Changes to a nanobody against an anti-sigma B factor antagonist

Target, the anti-sigma B factor antagonist from Sphaerotilaceae: MTHALHALSGDLDIQQAMAQREALLAIVASHAASTPEADLALDLSAVTTCDSSGVQLLLATRNTLKLGGAQLRIVQASAVVRDVLQTFGLQSLLATPASTPASTPAPSA

Starting nanobody, numbered sequentially along the chain: QVQLQESGGGLVQTGGSLRLSCKASGRTFSKLSMAWSRQAPGKQREFVASIGSGTDRAYYSGSVKGRFTVSRDNAKETVYLQMNDLKPEDSAVYYCAAIDGNIITSSESLYKYWGRGTQVTVSS

Structure prediction before any mutation:
């Protein structure tokens, strides 16, 4: 069963927080309507900046998914996202390569 | 408000190639993420490919990966789908779609703007 792929690009920071929040809410709503029990796969490899506001948006997304019985998986991440997640002790959001939830570009799966 | 118009469809033999174009108007094209979907007769519409705003990152369904290439030309406000090694199962109406912002997604429900479609028919 192929799961939807979602990716964000650009700035995941305080300056873009409203736009990125709206994007993440739309993604979560689409996920809940189609595959609510599946993990939500999110590709952040095209994210160029990330700060504590970006982290808060990712945590809010994870918490919303958990209420619906699903997990957030960050299937790829840029160096800036990886560094920020490590700084906040959130490396567990980085997915292990257990399965590919949707068609993704090789070798990013 | 965005208006999308596809072109470039037609009849082609198995193994052949076509390039589809989608012209966008009504909003700053460079801030749109763009996608292609297709619908064969009697089947549900399915995701084909997407390309993000401000990036050349593209995503493809498994059935077309390696054969199709999505690209964009912001100066011409146009997204393209180059289709190579076409097969009869690629026959469908191909639709162009768009969403504001930096989302790149295979989820068709997220796209706000849709074109009217262009027919591609691949014969044996």

All structures and binding effects described here were computed, and none was measured.

1. The first candidate carried Leu110Glu in the nanobody's CDR3, where the leucine rested against Ala26, Ile27 and Ser30 of a target helix. Predicted binding was greatly reduced, and the starting design remained the baseline. No reliable binding mode emerged. A carboxylate is costly to remove from water, and this largely nonpolar patch probably offered little in return.

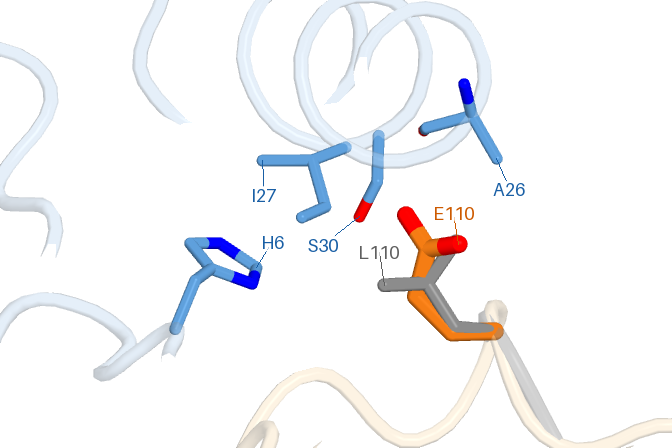
Leu110Glu overlaid on the starting pose near target Ala26, Ile27 and Ser30, with the old side chain gray, the new one orange and target residues blue. These views use one predicted model apiece and draw its polar contacts as dashes; the text follows the consensus of the predictions, so the two can differ.

2. Arg57Thr in CDR2 was combined with Asp100Ser, Ser107Asp and Leu110Val in CDR3. Arg57 had formed a salt bridge with target Asp43 and a hydrogen bond with target Ser45, while Asp100 had no stable partner. Ser107 had hydrogen-bonded to target Ser30, beside the patch covered by Leu110. The modelled interface improved, making this the baseline. Thr57 had no lasting contact, and Ser100 grazed target Ala19, Glu22 and Ala23. Asp107 kept the bond and also lay against target His6, while Val110 still covered target Ala26 and Ile27. Removing a negative charge near target Glu22 may have helped, but no change was isolated.

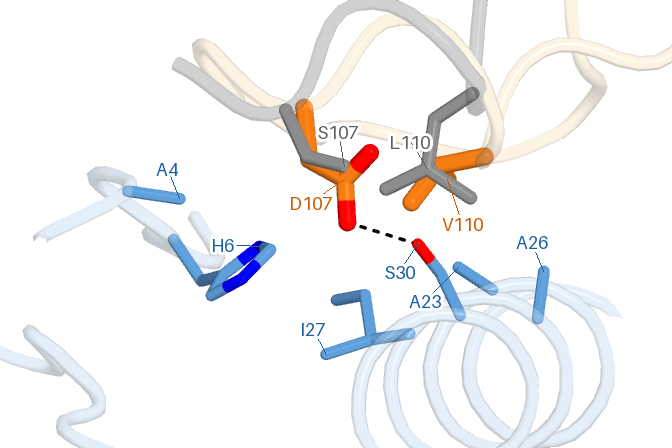
Leu110Val and Ser107Asp beside target His6, Ala26, Ile27 and Ser30.

3. This candidate joined Lys31Arg in CDR1 to Asn102Tyr, Ser106Leu and Val110Ala in CDR3. Lys31 had no regular partner. Asn102 and Ser106 paired backbone to backbone with target Ser9 and Leu5, respectively, and Val110 sat on the target helix. The predicted effect was strongly negative, so the baseline stood. The complex could not be modelled with confidence. Losing the serine hydroxyl and shrinking the valine were both plausible costs.

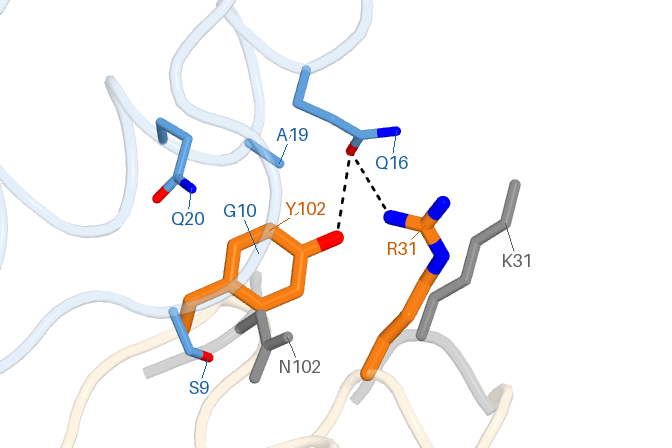
Asn102Tyr and Lys31Arg, shown with target Ser9, Gln16 and Gln20.

4. Asn102Tyr was next tried alone, replacing a residue that both paired with and leaned on target Ser9. It was predicted to impair binding and was dropped. Tyr102 preserved the pairing and reached target Gln16 and Gln20, so the contacts did not explain the loss. The decline was milder than in candidate 3, suggesting that the other changes had contributed there.

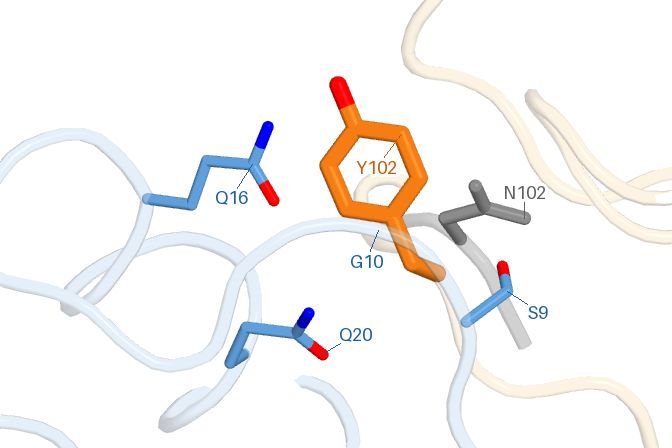
Asn102Tyr next to target Ser9, Gly10, Gln16 and Gln20.

5. Tyr59Phe removed the hydroxyl from a CDR2 ring lying against target Leu5. Predicted binding was essentially unchanged, and the baseline kept tyrosine. Phe59 made the same contact, which suggested that the hydroxyl added little in this design.

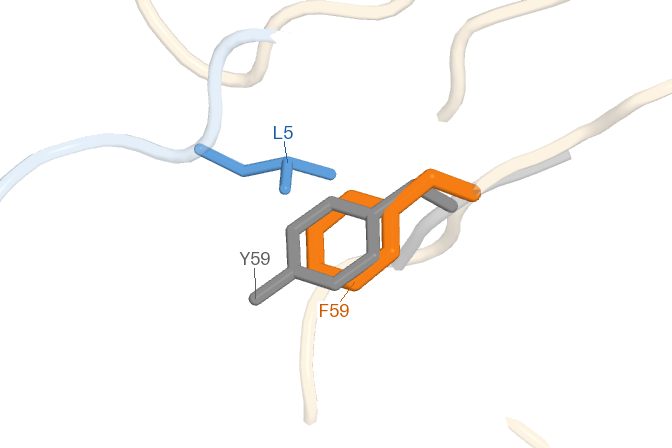
Tyr59Phe beside target Leu5.

6. Ser109Arg replaced a CDR3 serine that hydrogen-bonded to target Ser30. The predicted effect was positive, and the change entered the baseline. Arg109 only brushed target Ser30, Ala33 and Ser34. Its long polar side chain may have suited this stretch of helix, although such light contacts did not clearly account for the gain.

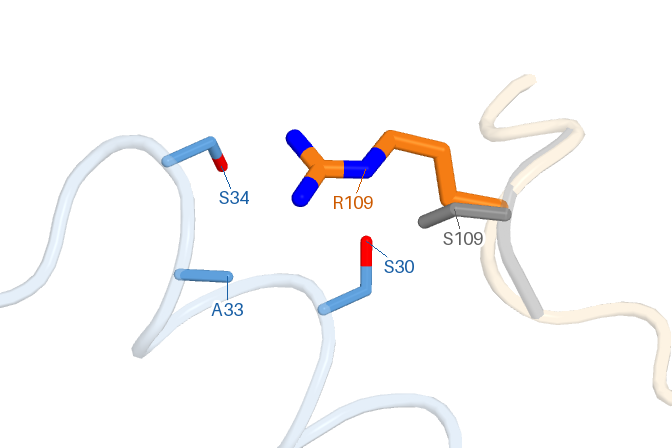
Ser109Arg near target Ser30, Ala33 and Ser34.

7. Tyr59Asn, Gly101Glu, Ile104Tyr and Ser106Gly were made together. Tyr59 touched target Leu5, and Gly101 in CDR3 skimmed target Ala19 and Gln20. The backbones of Ile104 and Ser106 paired with target Ala7 and Leu5. The modelled interface deteriorated sharply, and none was kept. No dependable placement was found. Glutamate may have crowded the space by the target helix, or glycine may have loosened the paired segment, but the causes could not be separated.

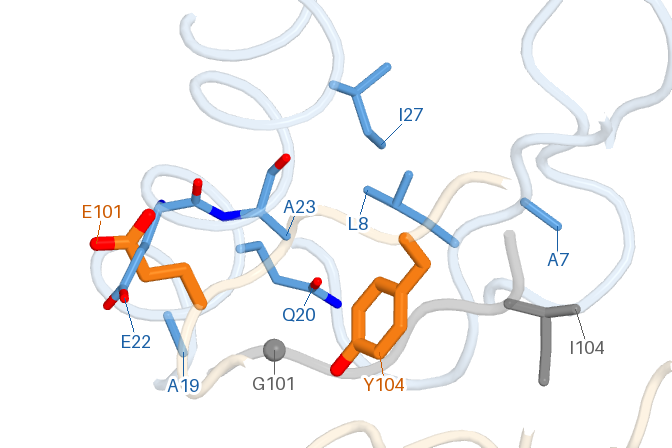
Ile104Tyr and Gly101Glu overlaid on the baseline pose near target Ala7, Ala19, Gln20 and Glu22.

8. Asp107Val altered the residue that lay against target His6 and hydrogen-bonded to target Ser30. Predicted binding fell steeply, and aspartate stayed. The nanobody shifted, with Val107 meeting target Ala26 and the Asn102 backbone pairing with target Asp11 instead of Ser9. Valine has no side-chain hydrogen-bonding group, so a polar anchor that held CDR3 in register was probably lost.

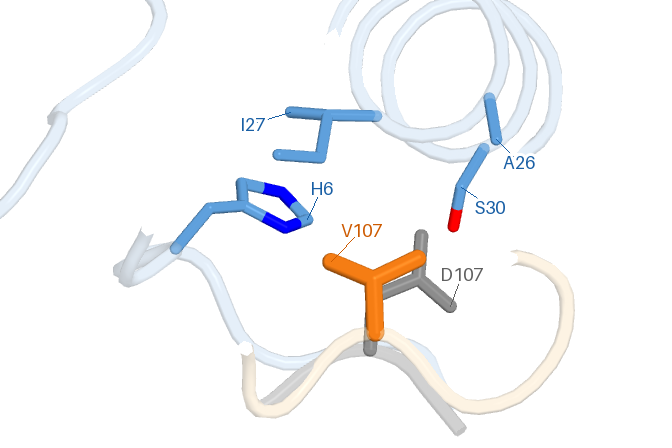
Asp107Val with target His6, Ala26, Ile27 and Ser30, the previous binder overlaid on the new pose.

9. Ile99Pro changed a CDR3 residue in light contact with target Ala23 and Ala26. The predicted effect was heavily negative, leaving the baseline in place. Pro99 had no persistent contact, although Lys31 gained a salt bridge to target Asp11 and Ser100 engaged target Ala19 and Glu22. Proline restricts the backbone and lacks an amide hydrogen, so it may have distorted the base of the loop.

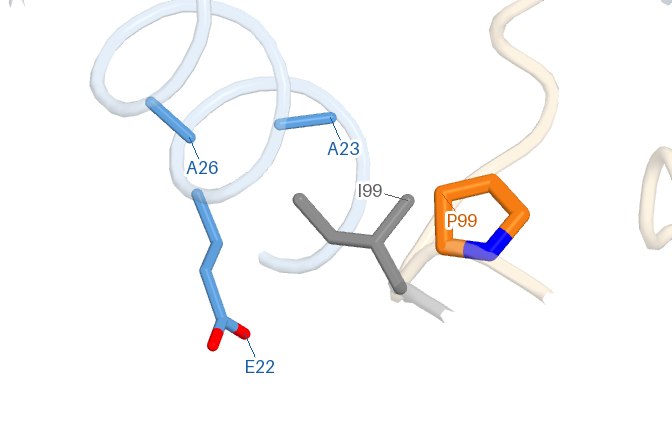
Ile99Pro near target Glu22, Ala23 and Ala26.

10. The next candidate combined Tyr59Leu, Gly101Ser, Ser106Glu and Asp107Asn. Tyr59 and Ser106 both engaged target Leu5, Gly101 lay near target Ala19 and Gln20, and Asp107 bridged target His6 and Ser30. The set was predicted to impair binding severely and was discarded. Leu59 touched target Leu5 and His6, but Ser101, Glu106 and Asn107 made only glancing contacts. Positions 105 and 106 lost their hydrogen bonds to the target Leu5 backbone, suggesting that this end of the pairing had come loose.

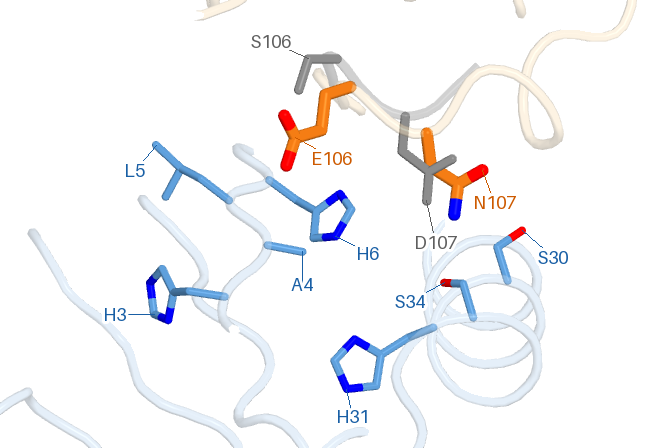
Ser106Glu and Asp107Asn alongside target Leu5, His6 and Ser30.

11. Thr105Met replaced a CDR3 threonine that hydrogen-bonded to target His6 and the target Leu5 backbone. The modelled interface deteriorated markedly, and threonine was retained. Met105 lay against the same residues without those bonds, and neighbouring Ser106 lost its backbone pairing with target Leu5. The small hydroxyl-bearing side chain therefore seemed to secure the loop in a way that nonpolar contact could not.

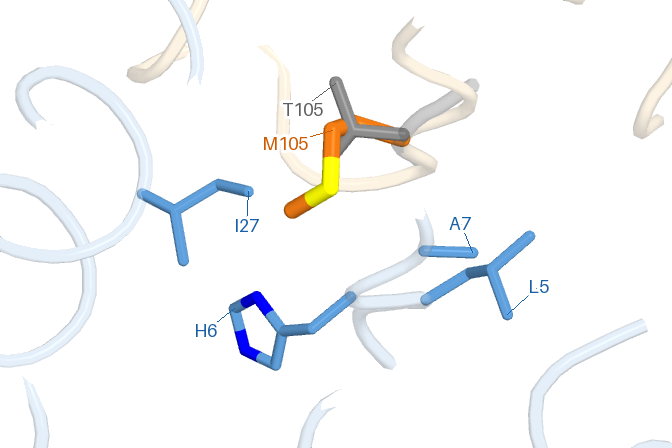
Thr105Met beside target Leu5, His6, Ala7 and Ile27.

12. Gly101Ser, Asn102Thr, Ser106Leu and Val110Met came as a group. Gly101 skimmed the target helix and Val110 rested on it. Asn102 engaged target Ser9 and Gln20, and Ser106 bonded to target Leu5. Predicted binding was much reduced, and the baseline held. Ser101 grazed target Ala23, Thr102 added a side-chain bond to target Gln20, and Met110 extended to target Ser30. Leu106 kept its backbone pairing, but neither its side chain nor that of Thr105 bonded to target Leu5. Those losses may have outweighed the gains, though no single change could be blamed.

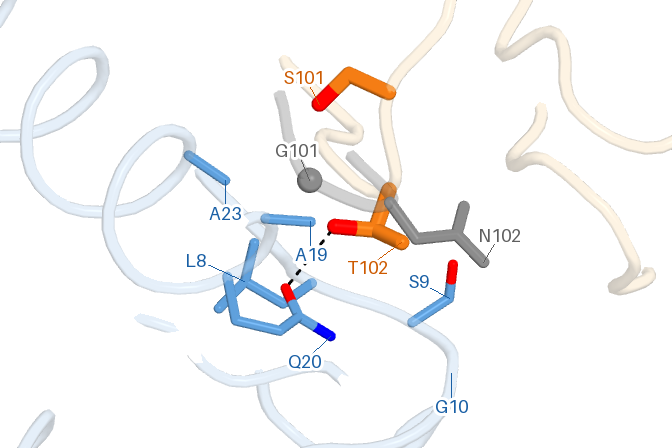
Asn102Thr and Gly101Ser near target Ser9, Gln20 and Ala23.

13. Gly54Ser and Thr55Gly changed adjacent CDR2 residues, neither of which had a stable target contact. Predicted binding improved, and both joined the baseline. The new residues also made no lasting contact, but Ser100 now touched and hydrogen-bonded to target Glu22. Moving the glycine might have eased the CDR2 turn, so any benefit was probably indirect.

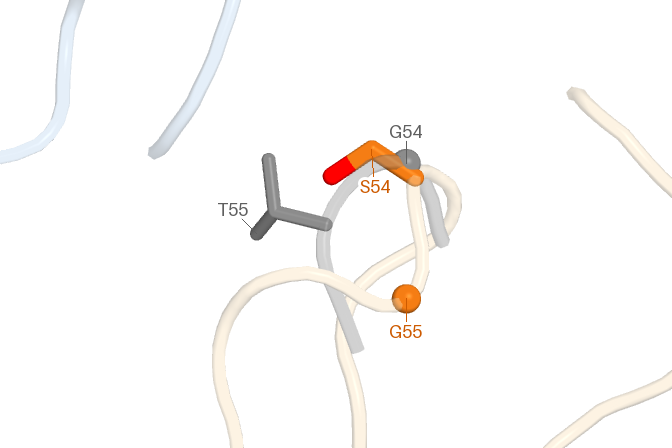
Thr55Gly and Gly54Ser, with no target residue close enough to be drawn.

14. Asp107His put an imidazole in place of the carboxylate between target His6 and Ser30. The predicted effect was strongly negative, and the change was rejected. The candidate had no convincing docked arrangement. Histidine can form hydrogen bonds, so together with the valine result this suggested that the site needed a side chain both small and polar.

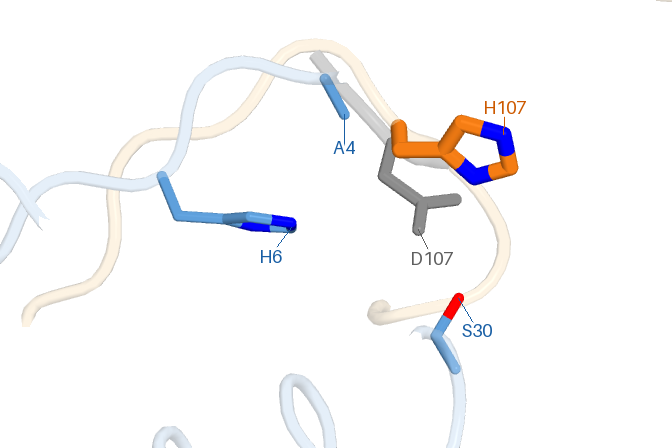
Asp107His overlaid on the baseline pose near target Ala4, His6 and Ser30.

15. Tyr59Arg and Thr105Arg replaced the ring against target Leu5 and the threonine bonded to target Leu5 and His6. Predicted binding dropped sharply, so neither was carried forward. The nanobody could not be placed reliably. As with methionine, a long side chain at 105 probably fitted poorly beside the target strand, although Arg59 may also have contributed.

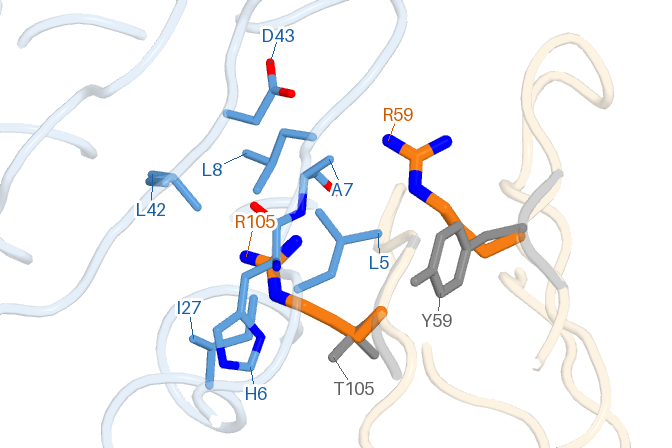
Thr105Arg and Tyr59Arg overlaid on the baseline pose near target Leu5, His6 and Asp43.

16. Ser106Tyr changed the serine whose backbone and hydroxyl both bonded to the target Leu5 backbone. It was predicted to improve binding and became the baseline. Tyr106 kept the backbone pairing and lay against target Leu5, which Tyr59 no longer touched, while Ile104 regained side-chain contact with target Ala7. A broad ring on the nonpolar leucine probably more than repaid the lost side-chain bond.

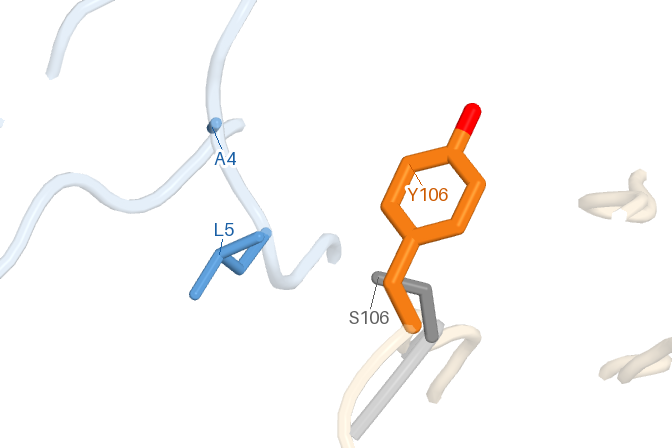
Ser106Tyr beside target Ala4 and Leu5.

17. Tyr106Ser and Arg109Ser restored the starting residues at both sites. Tyr106 covered target Leu5, and Arg109 by then hydrogen-bonded to target Ser30 and Ser34. The modelled interface deteriorated greatly, and the baseline was kept. Ser106 recovered its side-chain bond, but Ser109 reached only target Ser30, and Ile104 lost its side-chain contact with target Ala7. This agreed with the separate gains in candidates 6 and 16.

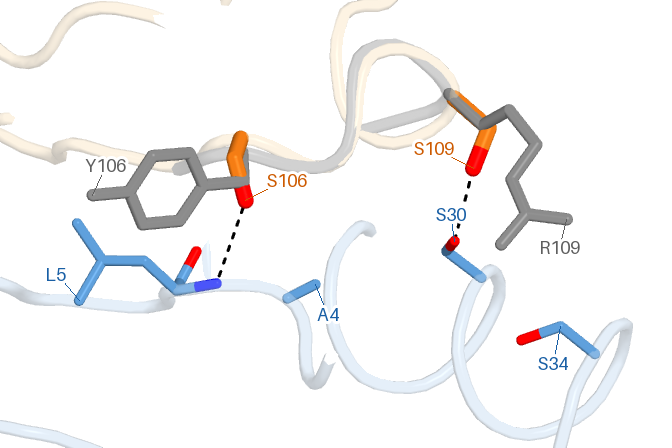
Tyr106Ser and Arg109Ser with target Leu5, Ser30 and Ser34.

Candidate 16 was the best design overall, with a confidently modelled interface and predicted binding far better than at the start. It carried Gly54Ser, Thr55Gly, Arg57Thr, Asp100Ser, Ser106Tyr, Ser107Asp, Ser109Arg and Leu110Val.

Final sequence: QVQLQESGGGLVQTGGSLRLSCKASGRTFSKLSMAWSRQAPGKQREFVASIGSSGDTAYYSGSVKGRFTVSRDNAKETVYLQMNDLKPEDSAVYYCAAISGNIITYDERVYKYWGRGTQVTVSS

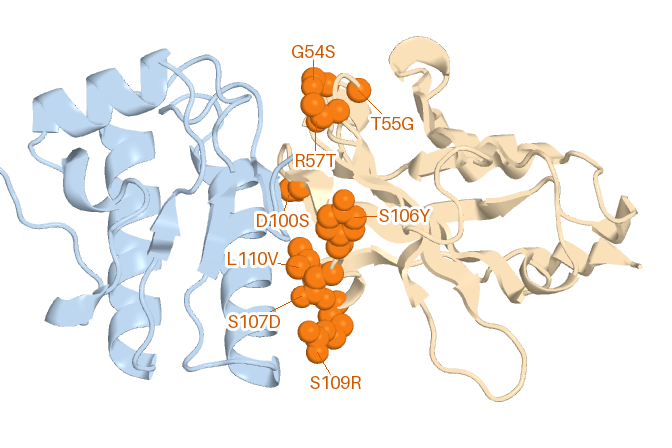
The final complex, with the target pale blue, the nanobody pale orange and side chains that differ from the start as orange spheres.

The predictions favored a CDR3 whose backbone at 102, 104 and 106 paired with target Ser9, Ala7 and Leu5. Along this segment they preferred asparagine to tyrosine at 102, a small hydrogen-bonding threonine at 105 and a tyrosine ring at 106. On the target helix, they favored nonpolar Ile103 and Val110 around Ile27, a small polar residue such as aspartate at 107 facing Ser30, and arginine at 109 reaching Ser30 and Ser34. Target Glu22 was met by binder Ile99, Ser100 and a salt bridge from Arg27 in CDR1, though that bridge was never tested. The predictions argued against glutamate at 110, proline at 99, long side chains at 105, and valine or histidine at 107. Extra contacts alone did not ensure better predicted binding, and every favored design kept the backbone pairing in register.